# A nanobody interface on a folate-pathway pyrophosphokinase

The target was 2-amino-4-hydroxy-6-hydroxymethyldihydropteridine pyrophosphokinase from the Bacteroidota/Chlorobiota group: MRVFLGFGSNKGNRLSYLNRACKLIDECDEIEILKCSSVYETEPWGFSNQNMFLNAIAEAETSLEPGVLLKKLKSIEKALERSANVKWAEREIDIDLLFYGDQIIESEGLSIPHKQIENRNFVLIPLVELEPEFMHPVIKRTVHELLKISPDKLKVHKTEHKLY

The starting binder was a nanobody of 124 residues: AVQLQASGGGFVQPGGSLRLSCAASGFEVFFRSMGWFRQAPGKEREFVSYIVRYEGETYYADSVKGRFTISRDNSKNTVYLQMNSLRAEDTATYYCAKGKKDTTGPPRLEVDYWGQGTQVTVSS

Here is the predicted structure of the unmutated complex.
Amino acid sequence: MRVFLGFGSNKGNRLSYLNRACKLIDECDEIEILKCSSVYETEPWGFSNQNMFLNAIAEAETSLEPGVLLKKLKSIEKALERSANVKWAEREIDIDLLFYGDQIIESEGLSIPHKQIENRNFVLIPLVELEPEFMHPVIKRTVHELLKISPDKLKVHKTEHKLY
Amino acid sequence: AVQLQASGGGFVQPGGSLRLSCAASGFEVFFRSMGWFRQAPGKEREFVSYIVRYEGETYYADSVKGRFTISRDNSKNTVYLQMNSLRAEDTATYYCAKGKKDTTGPPRLEVDYWGQGTQVTVSS
């Protein structure tokens, strides 16, 4: 099954966390990374003390069911987070399941497609880089169309780095 | 769909140099061990070199050690083979190869996908 995985980090060596997450995911026998987007940076709002986010998306193929896949992704998050004291607004690594083929799933702890994709340029911009014609199964618009009509005003800057 | 496009072959005199390129699509070269193989007419396809996924450790057949160098440019999704001090016995069709995900280490790469190949001819 074709899937899209979102990555985010705003604490520590952000790029290293993205690269490590990507490697651990690909090391899973049931998951094959097919393509990776560029790494994008979202600037903090105003004069915030928060670090800027780095975001990227991987396109992958998996034999895992959606619930099992999500649990695997969350276990990888935990393996990368060495400090139990980092419970604040900042994250070493976030790994999200954005799409699972064209499936629509709403159940306990699992919402596919991931919520708010159409309102988040830090998701839409890398998706358009990877598969601009990919159809959102609920909204019935391509990710390229969703980016054109996106209400998001957040500035997203493409870096020179890849997810690995 | 996986594609491996090899190029850079040609005619060269003994002692000369060539650089082969293998442009990949449908996957990212970082995530797979990648290699070069060659086949002369009437002979079995033989291993030349490979570069291991992730950290990029390199391995070479004894016949090419010190003369050939494999490398990878992840930003261009391309693998290279620099061939120096070429000899008549290096004449062959050279094939780029994508390794299977769970490829074990040396002495060989277990191939998942073969490129079309590019001809290298070393002759005076």

The site comprised a target helix bearing Cys22, Lys23, Asp26 and Glu27, a strand running from Ile31 to Cys36, the loop between them, and the terminal Tyr164. The nanobody met it mainly through CDR1, supported by its other binding loops, CDR2 and CDR3. Numbering is sequential along each chain and follows no antibody scheme.

All structures and outcomes were computed, and none was measured by experiment. Each round was compared with the parent sequence, meaning the best design up to that point.

## The terminal tyrosine and the helix face

Round 1 introduced F30Y+L109I, which left the predicted interaction about the same. Binder Tyr30 rested against target Tyr164 as phenylalanine had, while position 109 in CDR3 made no lasting contact in either form. The starting design remained the parent sequence.

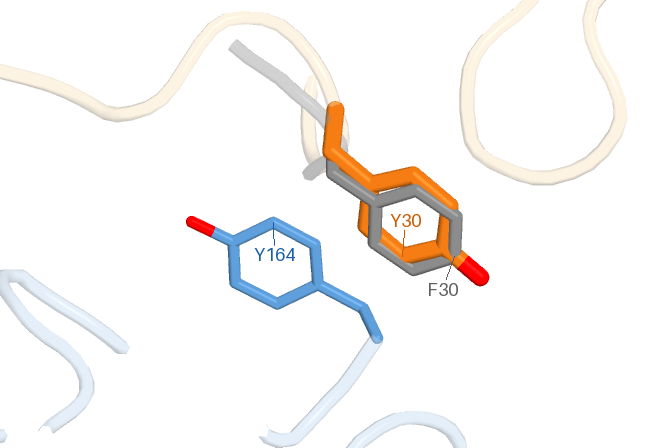
F30Y beside target Tyr164, with the old side chain gray, the new one orange and target residues blue. Only one of the repeated predictions is pictured each time, with dashes for its possible hydrogen bonds; the description keeps to bonds found in a majority of the models.

For Y54H+E55L in round 2, the computed binding outlook was negative. In the parent's CDR2, Tyr54 lay against target Lys23 and Glu27 and hydrogen-bonded to Asp26, while binder Glu55 formed a salt bridge with target Lys23. The variant could not be placed reliably, and the pair was dropped without either substitution being singled out.

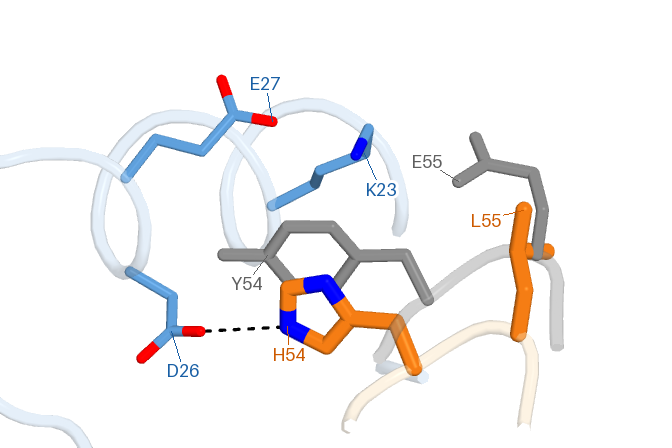
Y54H+E55L with target Lys23, Asp26 and Glu27.

With E55W alone in round 3, the binder was predicted to bind less tightly, and the substitution was discarded. No dependable model of the complex emerged, but a bulky, neutral tryptophan cannot pair its charge with target Lys23 as glutamate did, which may explain the loss.

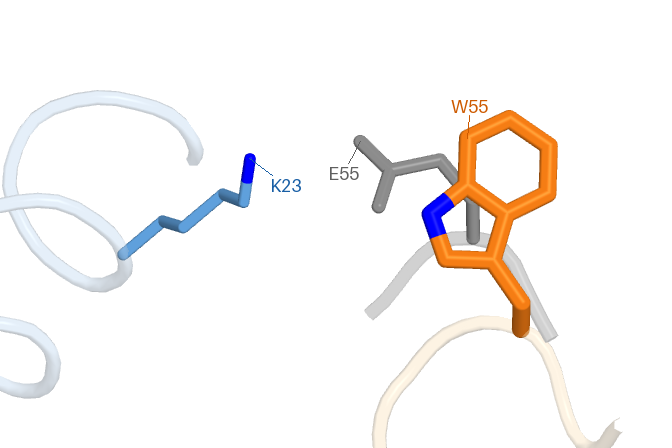
E55W beside target Lys23.

## CDR1 along the target strand

In round 4, E28Q+F30Y+P107D greatly strengthened the predicted interaction. Like the glutamate before it, binder Gln28 touched target Lys35 and Tyr164 and hydrogen-bonded to the Cys36 backbone. It gave up a hydrogen bond to target Tyr164 but gained a backbone-to-backbone one with Leu34, the kind that joins neighbouring strands. Binder Tyr30 stayed against target Tyr164, and position 107 still had no steady partner.

Elsewhere, binder Lys98 gained a salt bridge with target Glu32, although the binder's similarly charged Asp112 also drew near it, and some packing against target Asp26 and Glu27 was lost. This round could not apportion the credit, and all three substitutions entered the parent sequence.

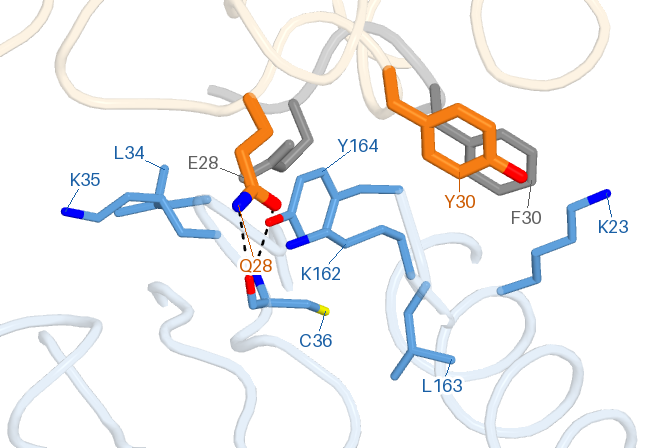
E28Q and F30Y among target residues including Leu34, Lys35, Cys36 and Tyr164.

The modelled outlook for Q28Y+F31R+K101D in round 5 was strongly negative, and the set was rejected. In the parent, binder Phe31 sat among target Cys22, Ile33, Cys36 and Tyr164, and binder Lys101 hydrogen-bonded to the backbone of target Asp26, Cys28 and Ile31. The variant's placement was uncertain. Arginine plausibly suited the largely nonpolar patch poorly, and aspartate cannot donate hydrogen bonds as lysine does, but replacing Gln28 may also have mattered.

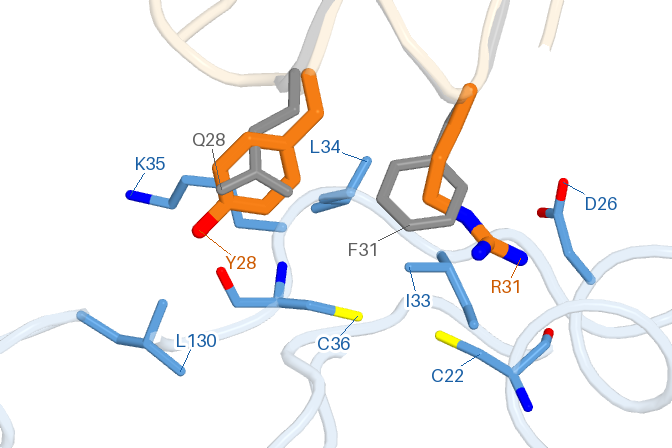
Q28Y and F31R laid onto the earlier design's pose, near target Cys22, Asp26 and Ile33 to Cys36.

With Y30W in round 6, the modelled binder appeared to hold about as tightly. The larger ring still leaned on target Tyr164, and binder Phe31 picked up contact with target Asp26. Position 30 seemed to accept any of the aromatic rings tried, and tyrosine was retained.

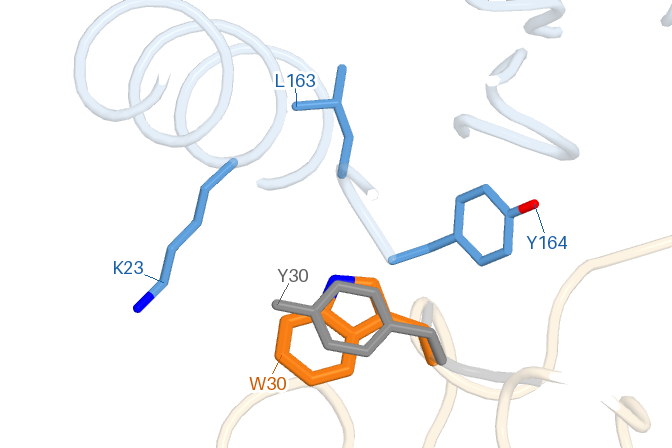
Y30W with target Lys23, Leu163 and Tyr164.

Round 7 made the reversion Q28E, which greatly weakened the predicted interaction. Binder Glu28 touched and hydrogen-bonded to target Tyr164 but let go of Leu34, Lys35 and Cys36, and the bridge from binder Lys98 to target Glu32 disappeared. This isolated the value of Gln28, which was kept. Its neutral amide, able to both donate and accept hydrogen bonds, probably suited the strand better than a carboxylate.

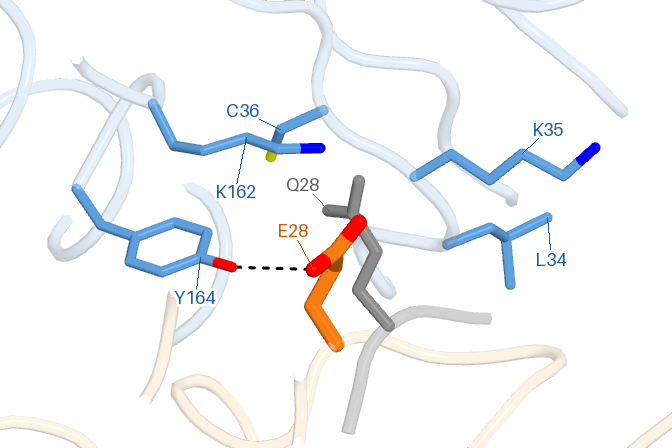
Q28E with target Leu34, Lys35, Cys36, Lys162 and Tyr164.

## CDR2 against the helix

For Y54E in round 8, the expected effect on binding was negative. Binder Glu54 formed a salt bridge with target Lys23, but the neighbouring Glu55 lost its own, so the new pairing merely replaced an old one. The tyrosine's hydrogen bond to target Asp26 also vanished, as did the contacts of binder Gln28 and Asn74 with target Tyr164. Tyr54 stayed.

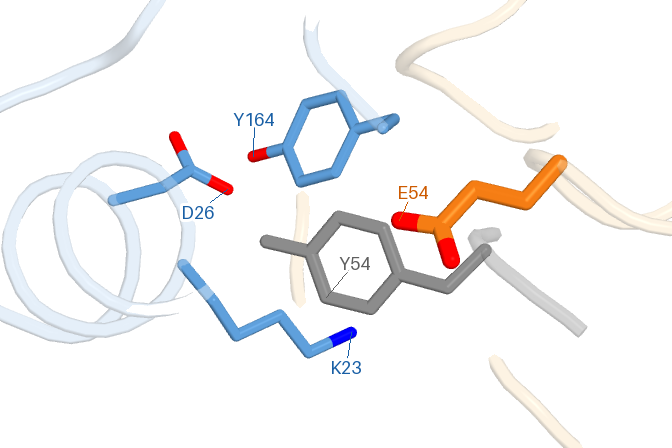
Y54E with target Lys23, Asp26 and Tyr164.

## The strand and the adjoining nonpolar patch

With G26Y in round 9, the binder was predicted to bind more tightly. Glycine had only grazed target Leu34 and Lys35, whereas tyrosine lay against Leu34 and hydrogen-bonded to target Glu61. A ring tipped with a hydroxyl apparently extended the interface by serving both a nonpolar and a polar partner. Tyr26 joined the parent sequence.

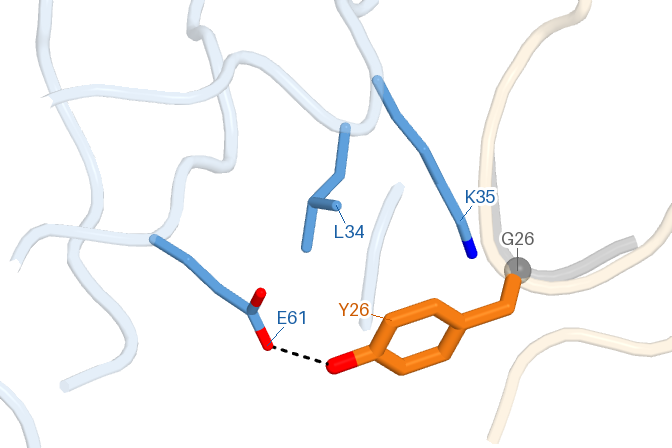
G26Y with target Leu34, Lys35 and Glu61.

In round 10, F31W+D102S strengthened the predicted interaction, and both substitutions were carried forward. Binder Trp31 kept the phenylalanine's contacts with target Cys22, Ile33, Cys36 and Tyr164 and also reached Asp26. In CDR3, Ser102 had no regular partner, but it removed a negative charge from beside target Asp29. Fuller packing, reduced repulsion or both could have produced the gain.

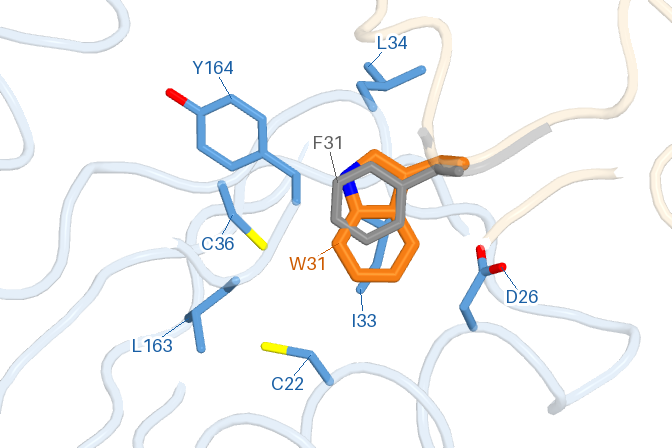
F31W among target residues including Cys22, Asp26, Ile33, Cys36 and Tyr164.

The computed outlook for Y26G+Q28E+E55T in round 11 was strongly negative, so the parent sequence stood. Binder Gly26 surrendered the tyrosine's contacts with target Arg2 and Glu61 and only brushed Leu34, while binder Thr55 lost the bridge to target Lys23. This time binder Glu28 preserved the hydrogen bonds to the strand and formed a salt bridge with target Lys162, which evidently did not offset the combined losses.

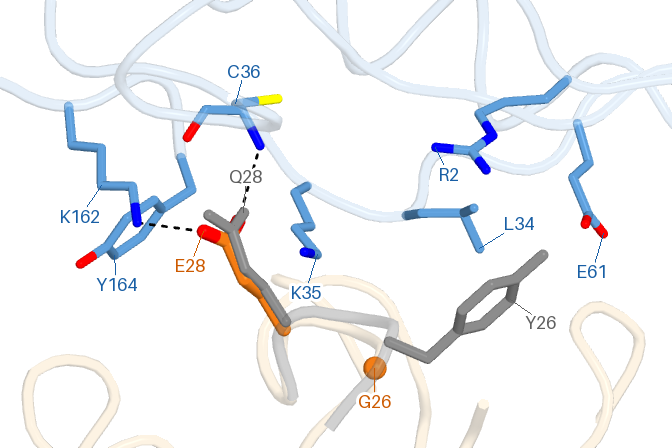
Q28E and Y26G among target residues including Arg2, Leu34, Cys36, Glu61 and Lys162.

With Y30F+W31V+Y54M in round 12, the modelled binder appeared to bind far less tightly. Binder Val31 touched only target Cys36. Binder Phe30 moved from target Lys23 and Tyr164 to Lys162, and binder Met54 left the helix for target Tyr164. The bridge from binder Glu55 to target Lys23 also broke. These shifts suggested a displaced interface, and none of the substitutions was kept.

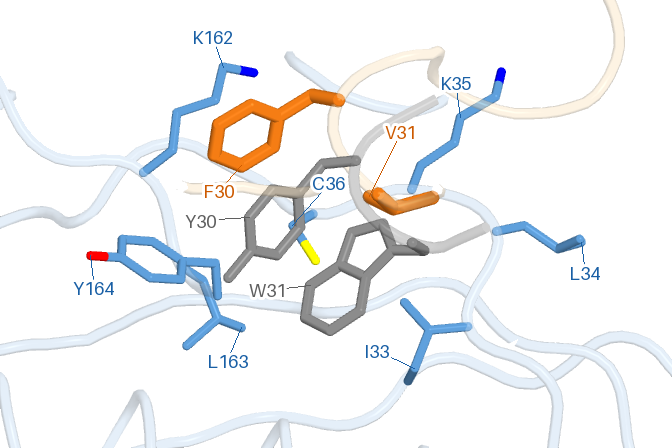
W31V and Y30F with target Ile33 to Cys36 and Lys162 to Tyr164.

Round 13 tested W31I alone, which greatly weakened the predicted interaction and was rejected. Isoleucine reached only target Ile33 and Lys35. Binder Gln28 and Tyr30 both came away from target Tyr164, which binder Tyr54 touched instead. Hydrophobicity alone therefore seemed insufficient, and the patch probably needed a broad ring spanning helix and strand.

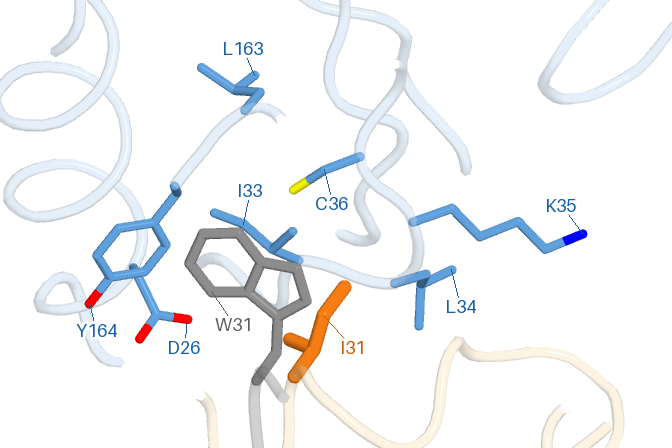
W31I among target residues including Asp26, Ile33, Lys35 and Tyr164.

For R32I in round 14, the predicted binding outlook was negative. Isoleucine still touched target Glu32, but the arginine's salt bridges with target Asp26 and Glu32 were gone. With no other contacts changed, positive charge was the likely contribution of binder Arg32, which was retained.

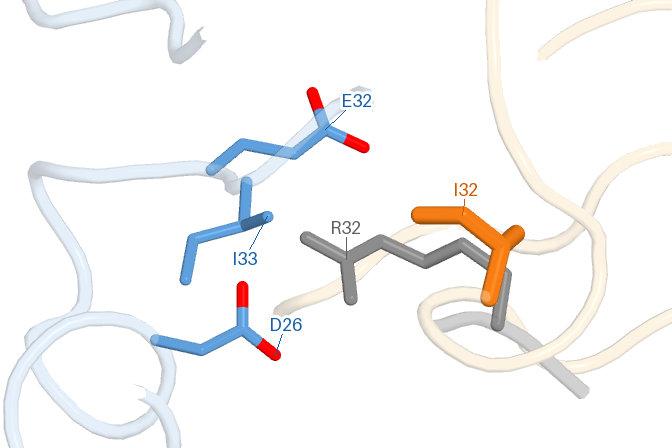
R32I with target Asp26, Glu32 and Ile33.

With W31P in round 15, the binder was expected to bind far less tightly, and Trp31 stayed. Proline contacted only target Ile33, and binder Tyr30 exchanged its hydrogen bond to target Lys23 for one to the Tyr164 backbone. As with valine and isoleucine, a small side chain presumably left the patch underfilled, and proline may also have constrained the loop.

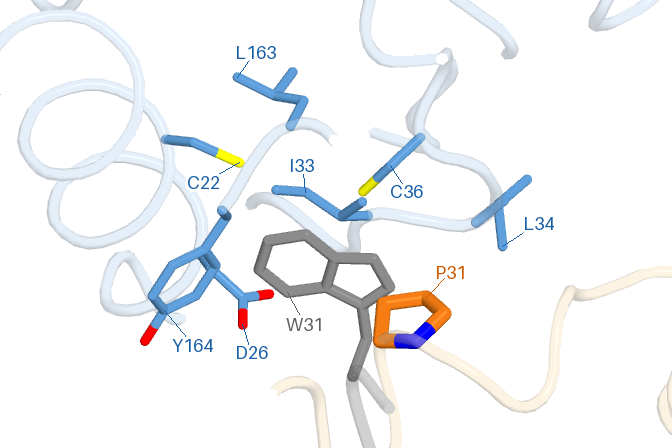
W31P among target residues including Cys22, Asp26, Ile33, Cys36 and Tyr164.

In round 16, Q28L greatly weakened the predicted interaction and was discarded. Leucine lay against target Leu34 and Lys35 without the glutamine's hydrogen bonds to the strand. Binder Tyr26 and Phe27 also lost their hold on target Leu34, and Tyr26 its bond to target Glu61, suggesting that Gln28 had anchored this whole stretch of CDR1.

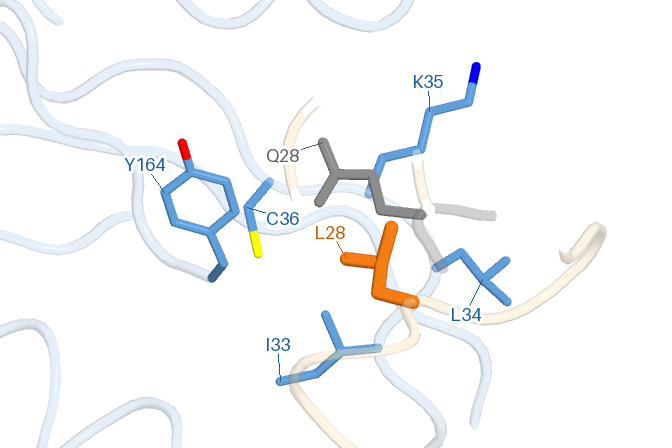
Q28L with target Ile33 to Cys36 and Tyr164.

## The assembled interface

The best design came from round 10 and was predicted to bind far better than the start. It carried G26Y+E28Q+F30Y+F31W+D102S+P107D: AVQLQASGGGFVQPGGSLRLSCAASYFQVYWRSMGWFRQAPGKEREFVSYIVRYEGETYYADSVKGRFTISRDNSKNTVYLQMNSLRAEDTATYYCAKGKKSTTGPDRLEVDYWGQGTQVTVSS

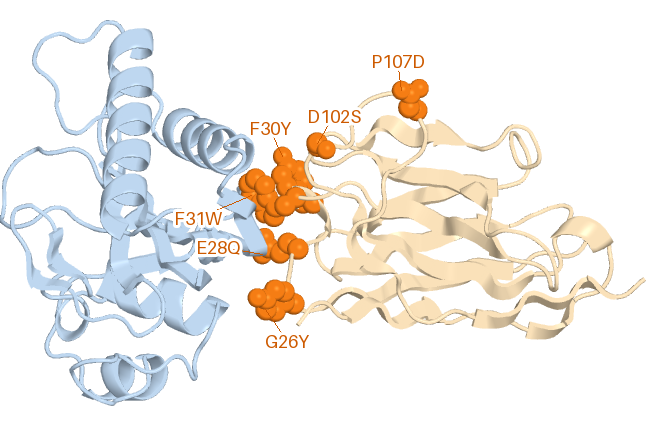
The final complex, with the target pale blue, the binder pale orange and side chains that differ from the start as orange spheres.

The predictions favored an interface built on CDR1, with glutamine at binder position 28 to hydrogen-bond along the target strand and a large aromatic ring at 31 to fill the patch between strand and helix. Tyrosine at 26 extended the contact to target Leu34 and Glu61, while position 30 tolerated different aromatic rings against target Tyr164.

Around this core, the models favored complementary polar groups: binder Arg32 against target Asp26 and Glu32, and binder Tyr54 and Glu55 against target Asp26 and Lys23. Binder Lys98 and Lys101 supplied further contacts, although neither was tested alone. The predictions argued against glutamate or leucine at binder position 28, small nonaromatic residues at 31, an acid at 54, and removal of the charges at 32 and 55.